The target was bacterial bS20, a protein of the small ribosomal subunit. Its site ran along helices rich in lysine and arginine and took in a short loop.

Target sequence: MPNIRSAEKQLRASRRKAERNKAAISRIKTETKKFLMYLNAKDVNSAKTQISLVSSLLDKAAKKNIIHSNTASRKKSRLMKKLSLVESQSSATQA

Starting minibinder, 84 residues: DEERERLEQERDMLEFDIEDDADDIPLNVLLIANTARELAEGGGITAEQAARQIRAYARAIDSNVRRIARHLRALERVEERLRQ

All structures and binding effects described here came from computation, not measurement.

The binder's first helix made most of the starting interface. M13 lay against the target loop from N65 to H68, F16 against target I25, I67 and T71, and D20, D21 and D24 paired with the basic stretch of target K75, R78 and K82. From the second helix, Y57 reached target L85. Each step mutated the best design so far, called the parent.

The first step introduced M13Q+F16M+Q53L, and the prediction was far looser binding. Binder Q53 had only grazed target L85 and Q89, whereas M13 and F16 had covered the loop and its nonpolar neighbors. Losing that cover may have been costly, but the mutant could not be placed reliably, so its contacts were unknown.

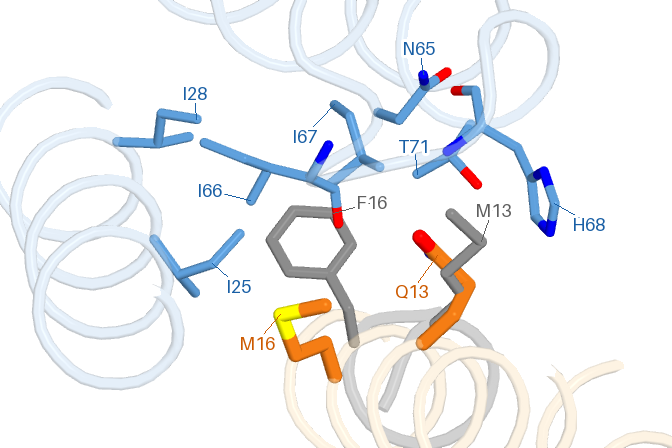
M13Q+F16M by target I25, T71 and N65 to H68, with old side chains gray, new ones orange and target residues blue. These views use one predicted model apiece and draw its polar contacts as dashes; the discussion ignores those that don't recur across predictions.

Modeled next was F16L+D20Y+R52K, which appeared to impair binding greatly. It removed the ring of binder F16 and the carboxylate that joined D20 to target K75 and R78, while R52 had merely brushed target S88. Again no dependable complex emerged, leaving the first two mutations as plausible but unproven causes.

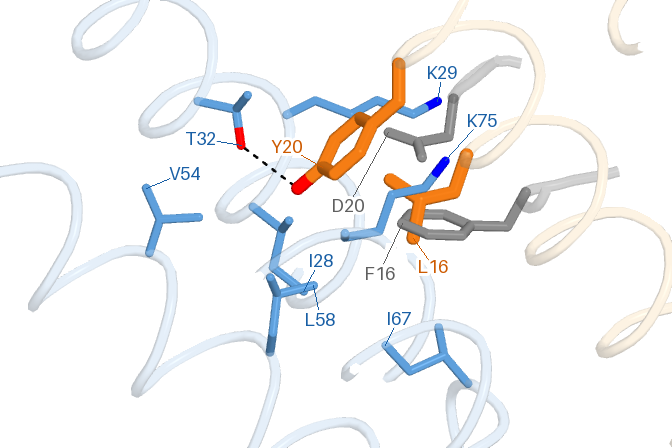
D20Y+F16L among target I28, K29, I67 and K75.

Checked in silico, L31M+E38M looked like a wash. Binder residue 31 moved from target K82 to L85, and M38 gave up the glutamate's salt bridge with target K42. Hydrogen bonds to target K82 and N40 also went, while binder D24 gained a salt bridge with target R78, perhaps in compensation. The parent was kept.

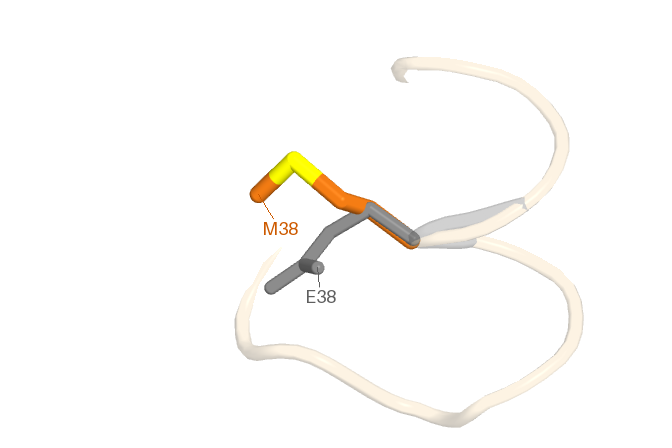
E38M, with the old binder laid onto the new pose and no target residue near enough to draw.

With M13K+A60Q+S63D, predicted binding improved greatly. Binder K13 kept the methionine's packing along the loop and added a hydrogen bond to target N65, although binder Q9 lost its own. Lysine can do both jobs because its polar tip sits on a long hydrocarbon stem. On the second helix, Q60 reached target K82 with a hydrogen bond, and D63 turned a hydrogen bond with target R78 into a salt bridge. This step could not apportion the credit, and all three mutations entered the new parent.

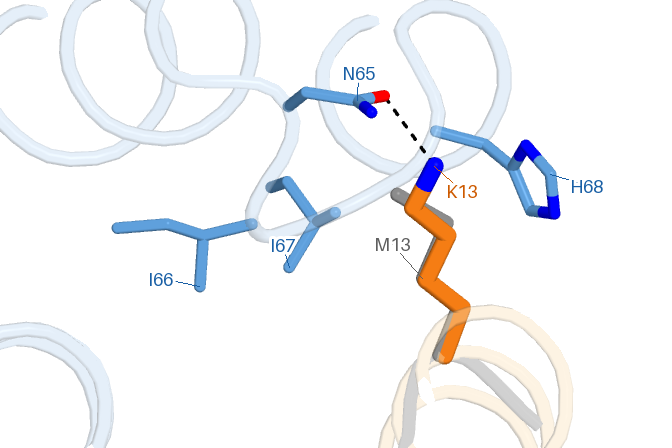
M13K against target N65, I66, I67 and H68.

Compared with that parent, D24E+N34P produced far looser computed binding. Binder E24 bridged to target R78 as well as K82, but P34 lost the hydrogen bond to target N40, and binder E38 parted from target K42. Proline lacks the backbone NH that a helix relies on, so it may have distorted the first helix.

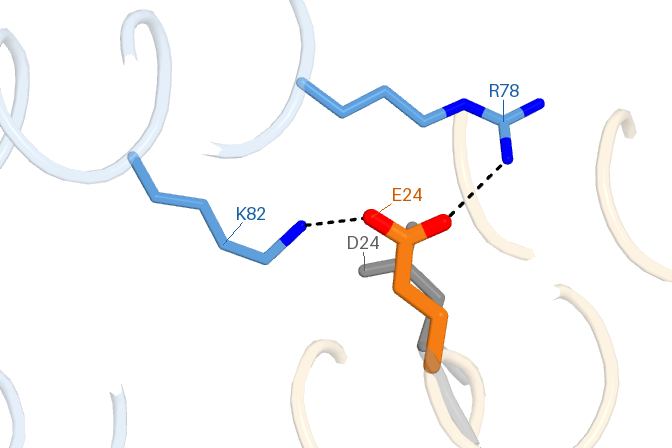
D24E beside target R78 and K82.

Introducing E19S gave tighter predicted binding, and it was carried forward. On the first helix, a salt bridge with target K29 became a hydrogen bond. The contacts alone did not explain the gain, though exposed salt bridges often contribute little, and a short serine gives up less freedom on binding than glutamate does.

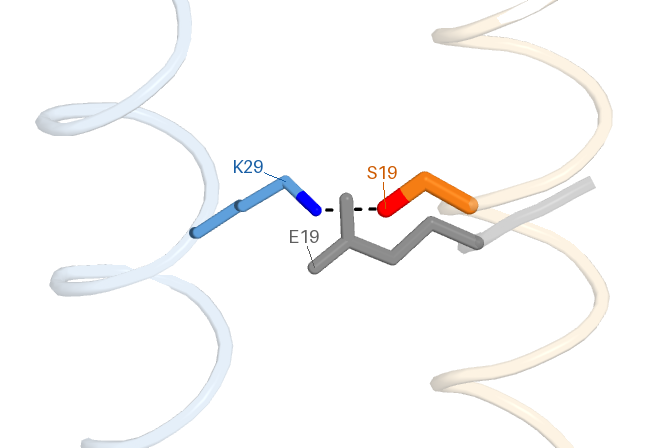
E19S beside target K29.

When K13Y+N28R+R67F was modeled, it appeared to impair binding severely. Binder Y13 still covered the loop and F67 still lay against target R74. R28, however, replaced a hydrogen bond to target K82 with a positive charge near both R78 and K82. Repulsion was a likely contributor, alongside the loss of hydrogen bonds from binder E10, Q53 and Q60.

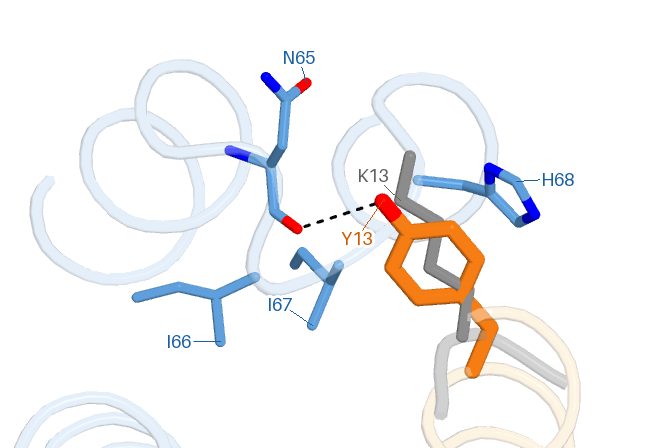
K13Y against the target loop from N65 to H68.

In silico, A56S+Q60R+R67E looked like a large downgrade. Binder R60 traded the hydrogen bond to target K82 for a place among the like charges of R78, K81 and K82. S56 hardly reached target L85, where alanine had packed, and E67 made no salt bridge despite its suitable charge. Repulsion and poorer packing probably both counted.

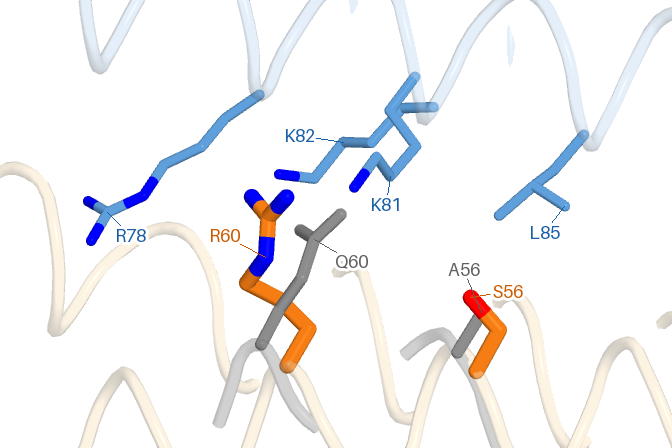
Q60R+A56S near target R78, K81, K82 and L85.

As for I45L, predicted binding was essentially unaffected. In the binder's loop, isoleucine had rested on target Q89, and leucine only skimmed it. That contact therefore seemed to be worth little, and the parent retained I45.

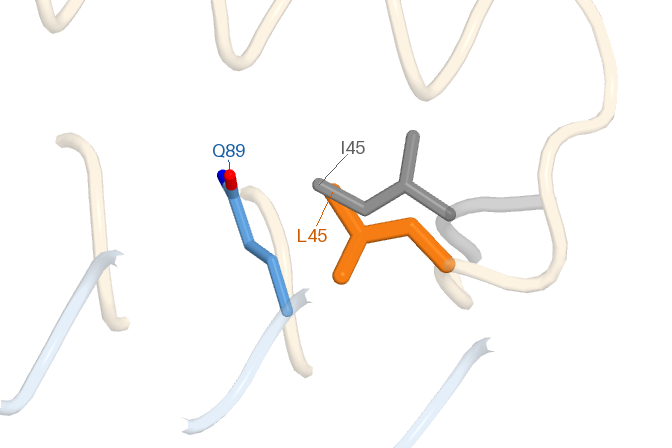
I45L near target Q89.

Relative to the parent, D63S produced about equivalent computed binding and was not adopted. The reversion returned the salt bridge with target R78 to a hydrogen bond, while binder E38 gained a hydrogen bond to target T93. This suggested that the earlier triple mutation owed more to K13, Q60 or both than to D63.

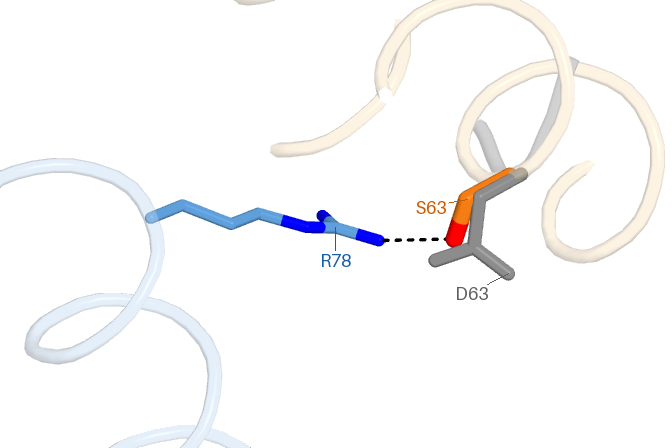
D63S beside target R78.

On introducing D17P+Q60R, the model gave far looser binding. Binder D17 had hydrogen bonded to target T71, and Q60 to target K82, but the mutant's position was too uncertain to read. A proline within the first helix and an arginine facing a basic surface were each plausible causes.

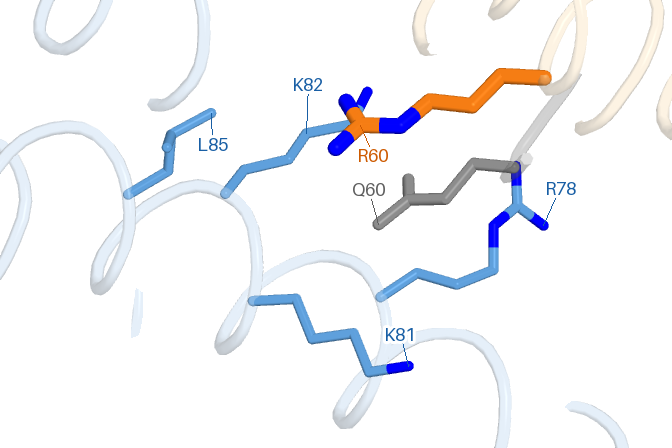
Q60R near target R78, K81, K82 and L85.

The model of N28Y+I45E+Q53M indicated greatly impaired binding. Binder Y28 still touched target K82, and M53 target Q89, but neither kept its predecessor's hydrogen bonding. E45 found no stable partner, and binder L31 and Q60 lost their hold on K82. New polar contacts with target K17 and R78 apparently could not make up the difference.

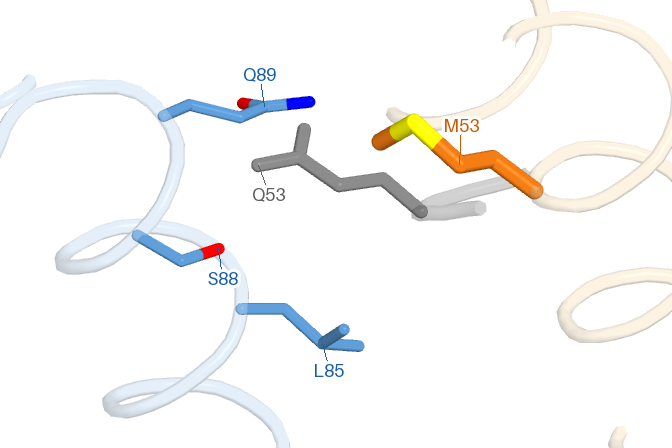
Q53M beside target L85, S88 and Q89.

Checked computationally, N28D+L30V+D63L looked like a downgrade. Binder D28 gained a salt bridge with target K82, L63 lost one with target R78, and residue 30 stayed at the fringe of target N40. Hydrogen bonds from binder Q53 and Q60 also disappeared, so the new charge pair may have been outweighed by the losses around it.

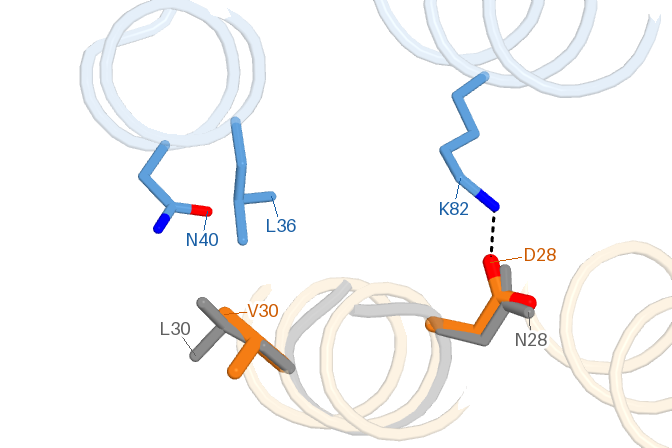
N28D+L30V near target L36, N40 and K82.

In the case of E10D+N28S, predicted binding held about steady, and the parent stood. Binder S28 preserved the hydrogen bond to target K82, while the shorter D10 no longer reached target H68. A small polar residue thus seemed sufficient at 28, and the bond to H68 dispensable.

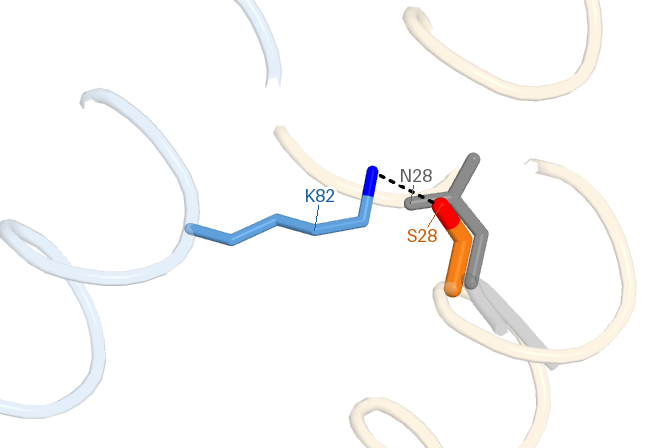
N28S beside target K82.

Set against the parent, D17A+Q53L produced roughly equivalent modeled binding and was not retained. Binder A17 surrendered the hydrogen bond to target T71, and L53 replaced hydrogen bonds to target L85 and Q89 with packing. This tolerance suggested that neither Q53L nor the mere loss of the D17 carboxylate explained the earlier setbacks involving them.

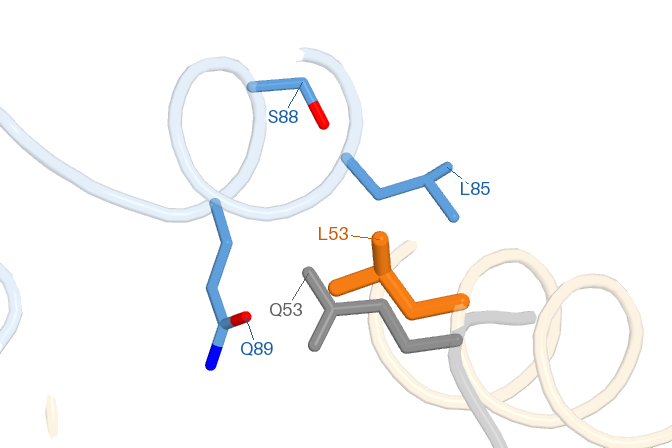
Q53L beside target L85, S88 and Q89.

Introducing N28M+G44E+Y57A led to far looser predicted binding. Binder A57 could not reach target L85 as the tyrosine ring had, and M28 lost the hydrogen bond to target K82. Loop residue 44 had no lasting contact before or after. Contacts from binder L31, N34 and E38 went too, hinting that this end of the interface had loosened.

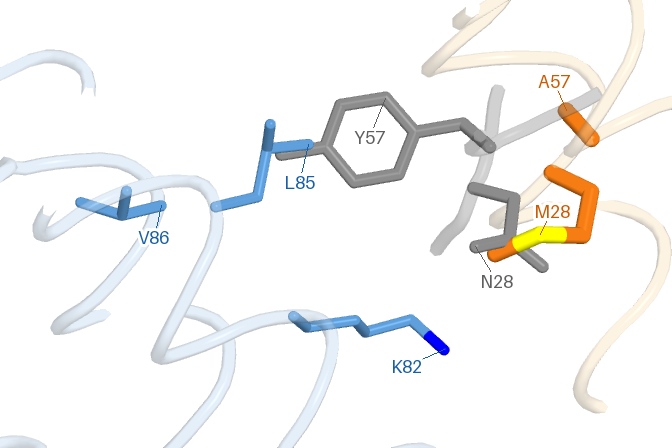
Y57A+N28M near target K82, L85 and V86.

Modeled in turn, K13N+Y57R appeared to impair binding sharply. The shorter binder N13 touched only H68 of the target loop. R57 still lay on target L85 but brought positive charge close to K82. Either reduced loop coverage or repulsion could have accounted for the result.

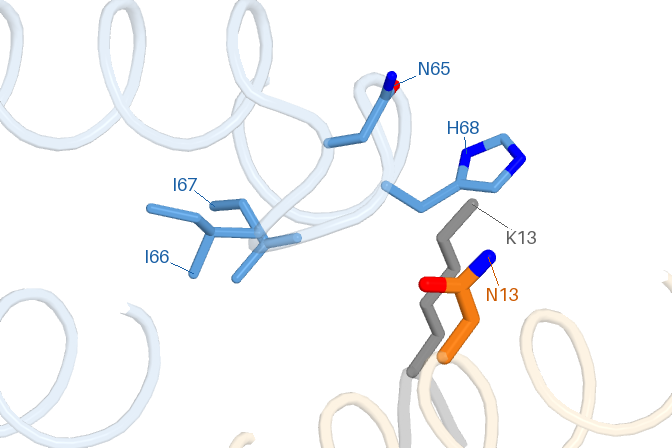
K13N by target N65, I66, I67 and H68.

Tested in silico, L27V+R67M looked like an upgrade, and it became the parent. Binder V27 kept the packing on target L36 and K82. M67 still rested on target R74, but without the arginine's charge beside R74 and R78. Binder D21 and D63 switched from target R78 to R74, D24 picked up R78, and F16 gained contact with target K29. Relief of repulsion was a reasonable explanation, but R67M was never tried alone, and removing that charge had not rescued the mutants containing R67F or R67E.

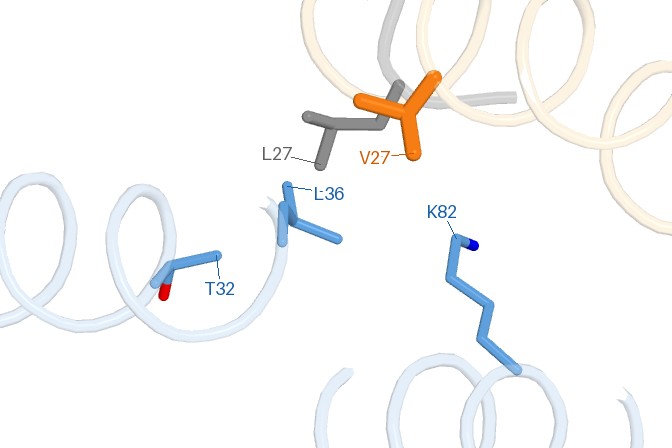
L27V near target T32, L36 and K82.

That design was the best overall, carrying M13K+E19S+L27V+A60Q+S63D+R67M. Its interface was modeled with confidence, and its predicted binding was far better than at the start.

Final sequence: DEERERLEQERDKLEFDISDDADDIPVNVLLIANTARELAEGGGITAEQAARQIRAYARQIDDNVRMIARHLRALERVEERLRQ

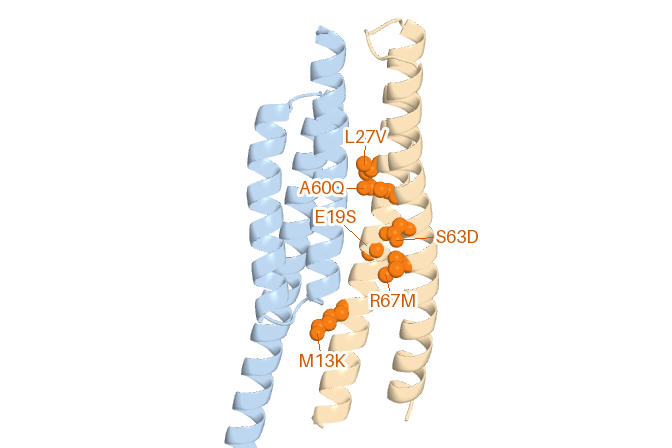
The whole final complex, with the target pale blue, the binder pale orange and side chains that differ from the start as orange spheres.

The predictions favored a binder with an acidic center flanked by packing residues. Binder D20, D21 and D24 met target R74, K75, R78 and K82, supported by neutral hydrogen bonding to K82 from glutamine at 60 and asparagine or serine at 28. At one end, the best designs had a long lysine at binder position 13 across the target loop, phenylalanine at 16, and serine at 19 facing target K29. At the other, they kept binder A56 and Y57 against target L85. Valine at 27 and uncharged methionine at 67 were favored as a pair, while binder positions 10, 17, 31, 38, 45, 53 and 63 each tolerated a substitution.

On evidence from combined mutations, the predictions disfavored arginine at binder positions 28, 57 or 60, proline in the first helix, bulky replacements at 28, and trimming the side chains at 13, 16 or 57.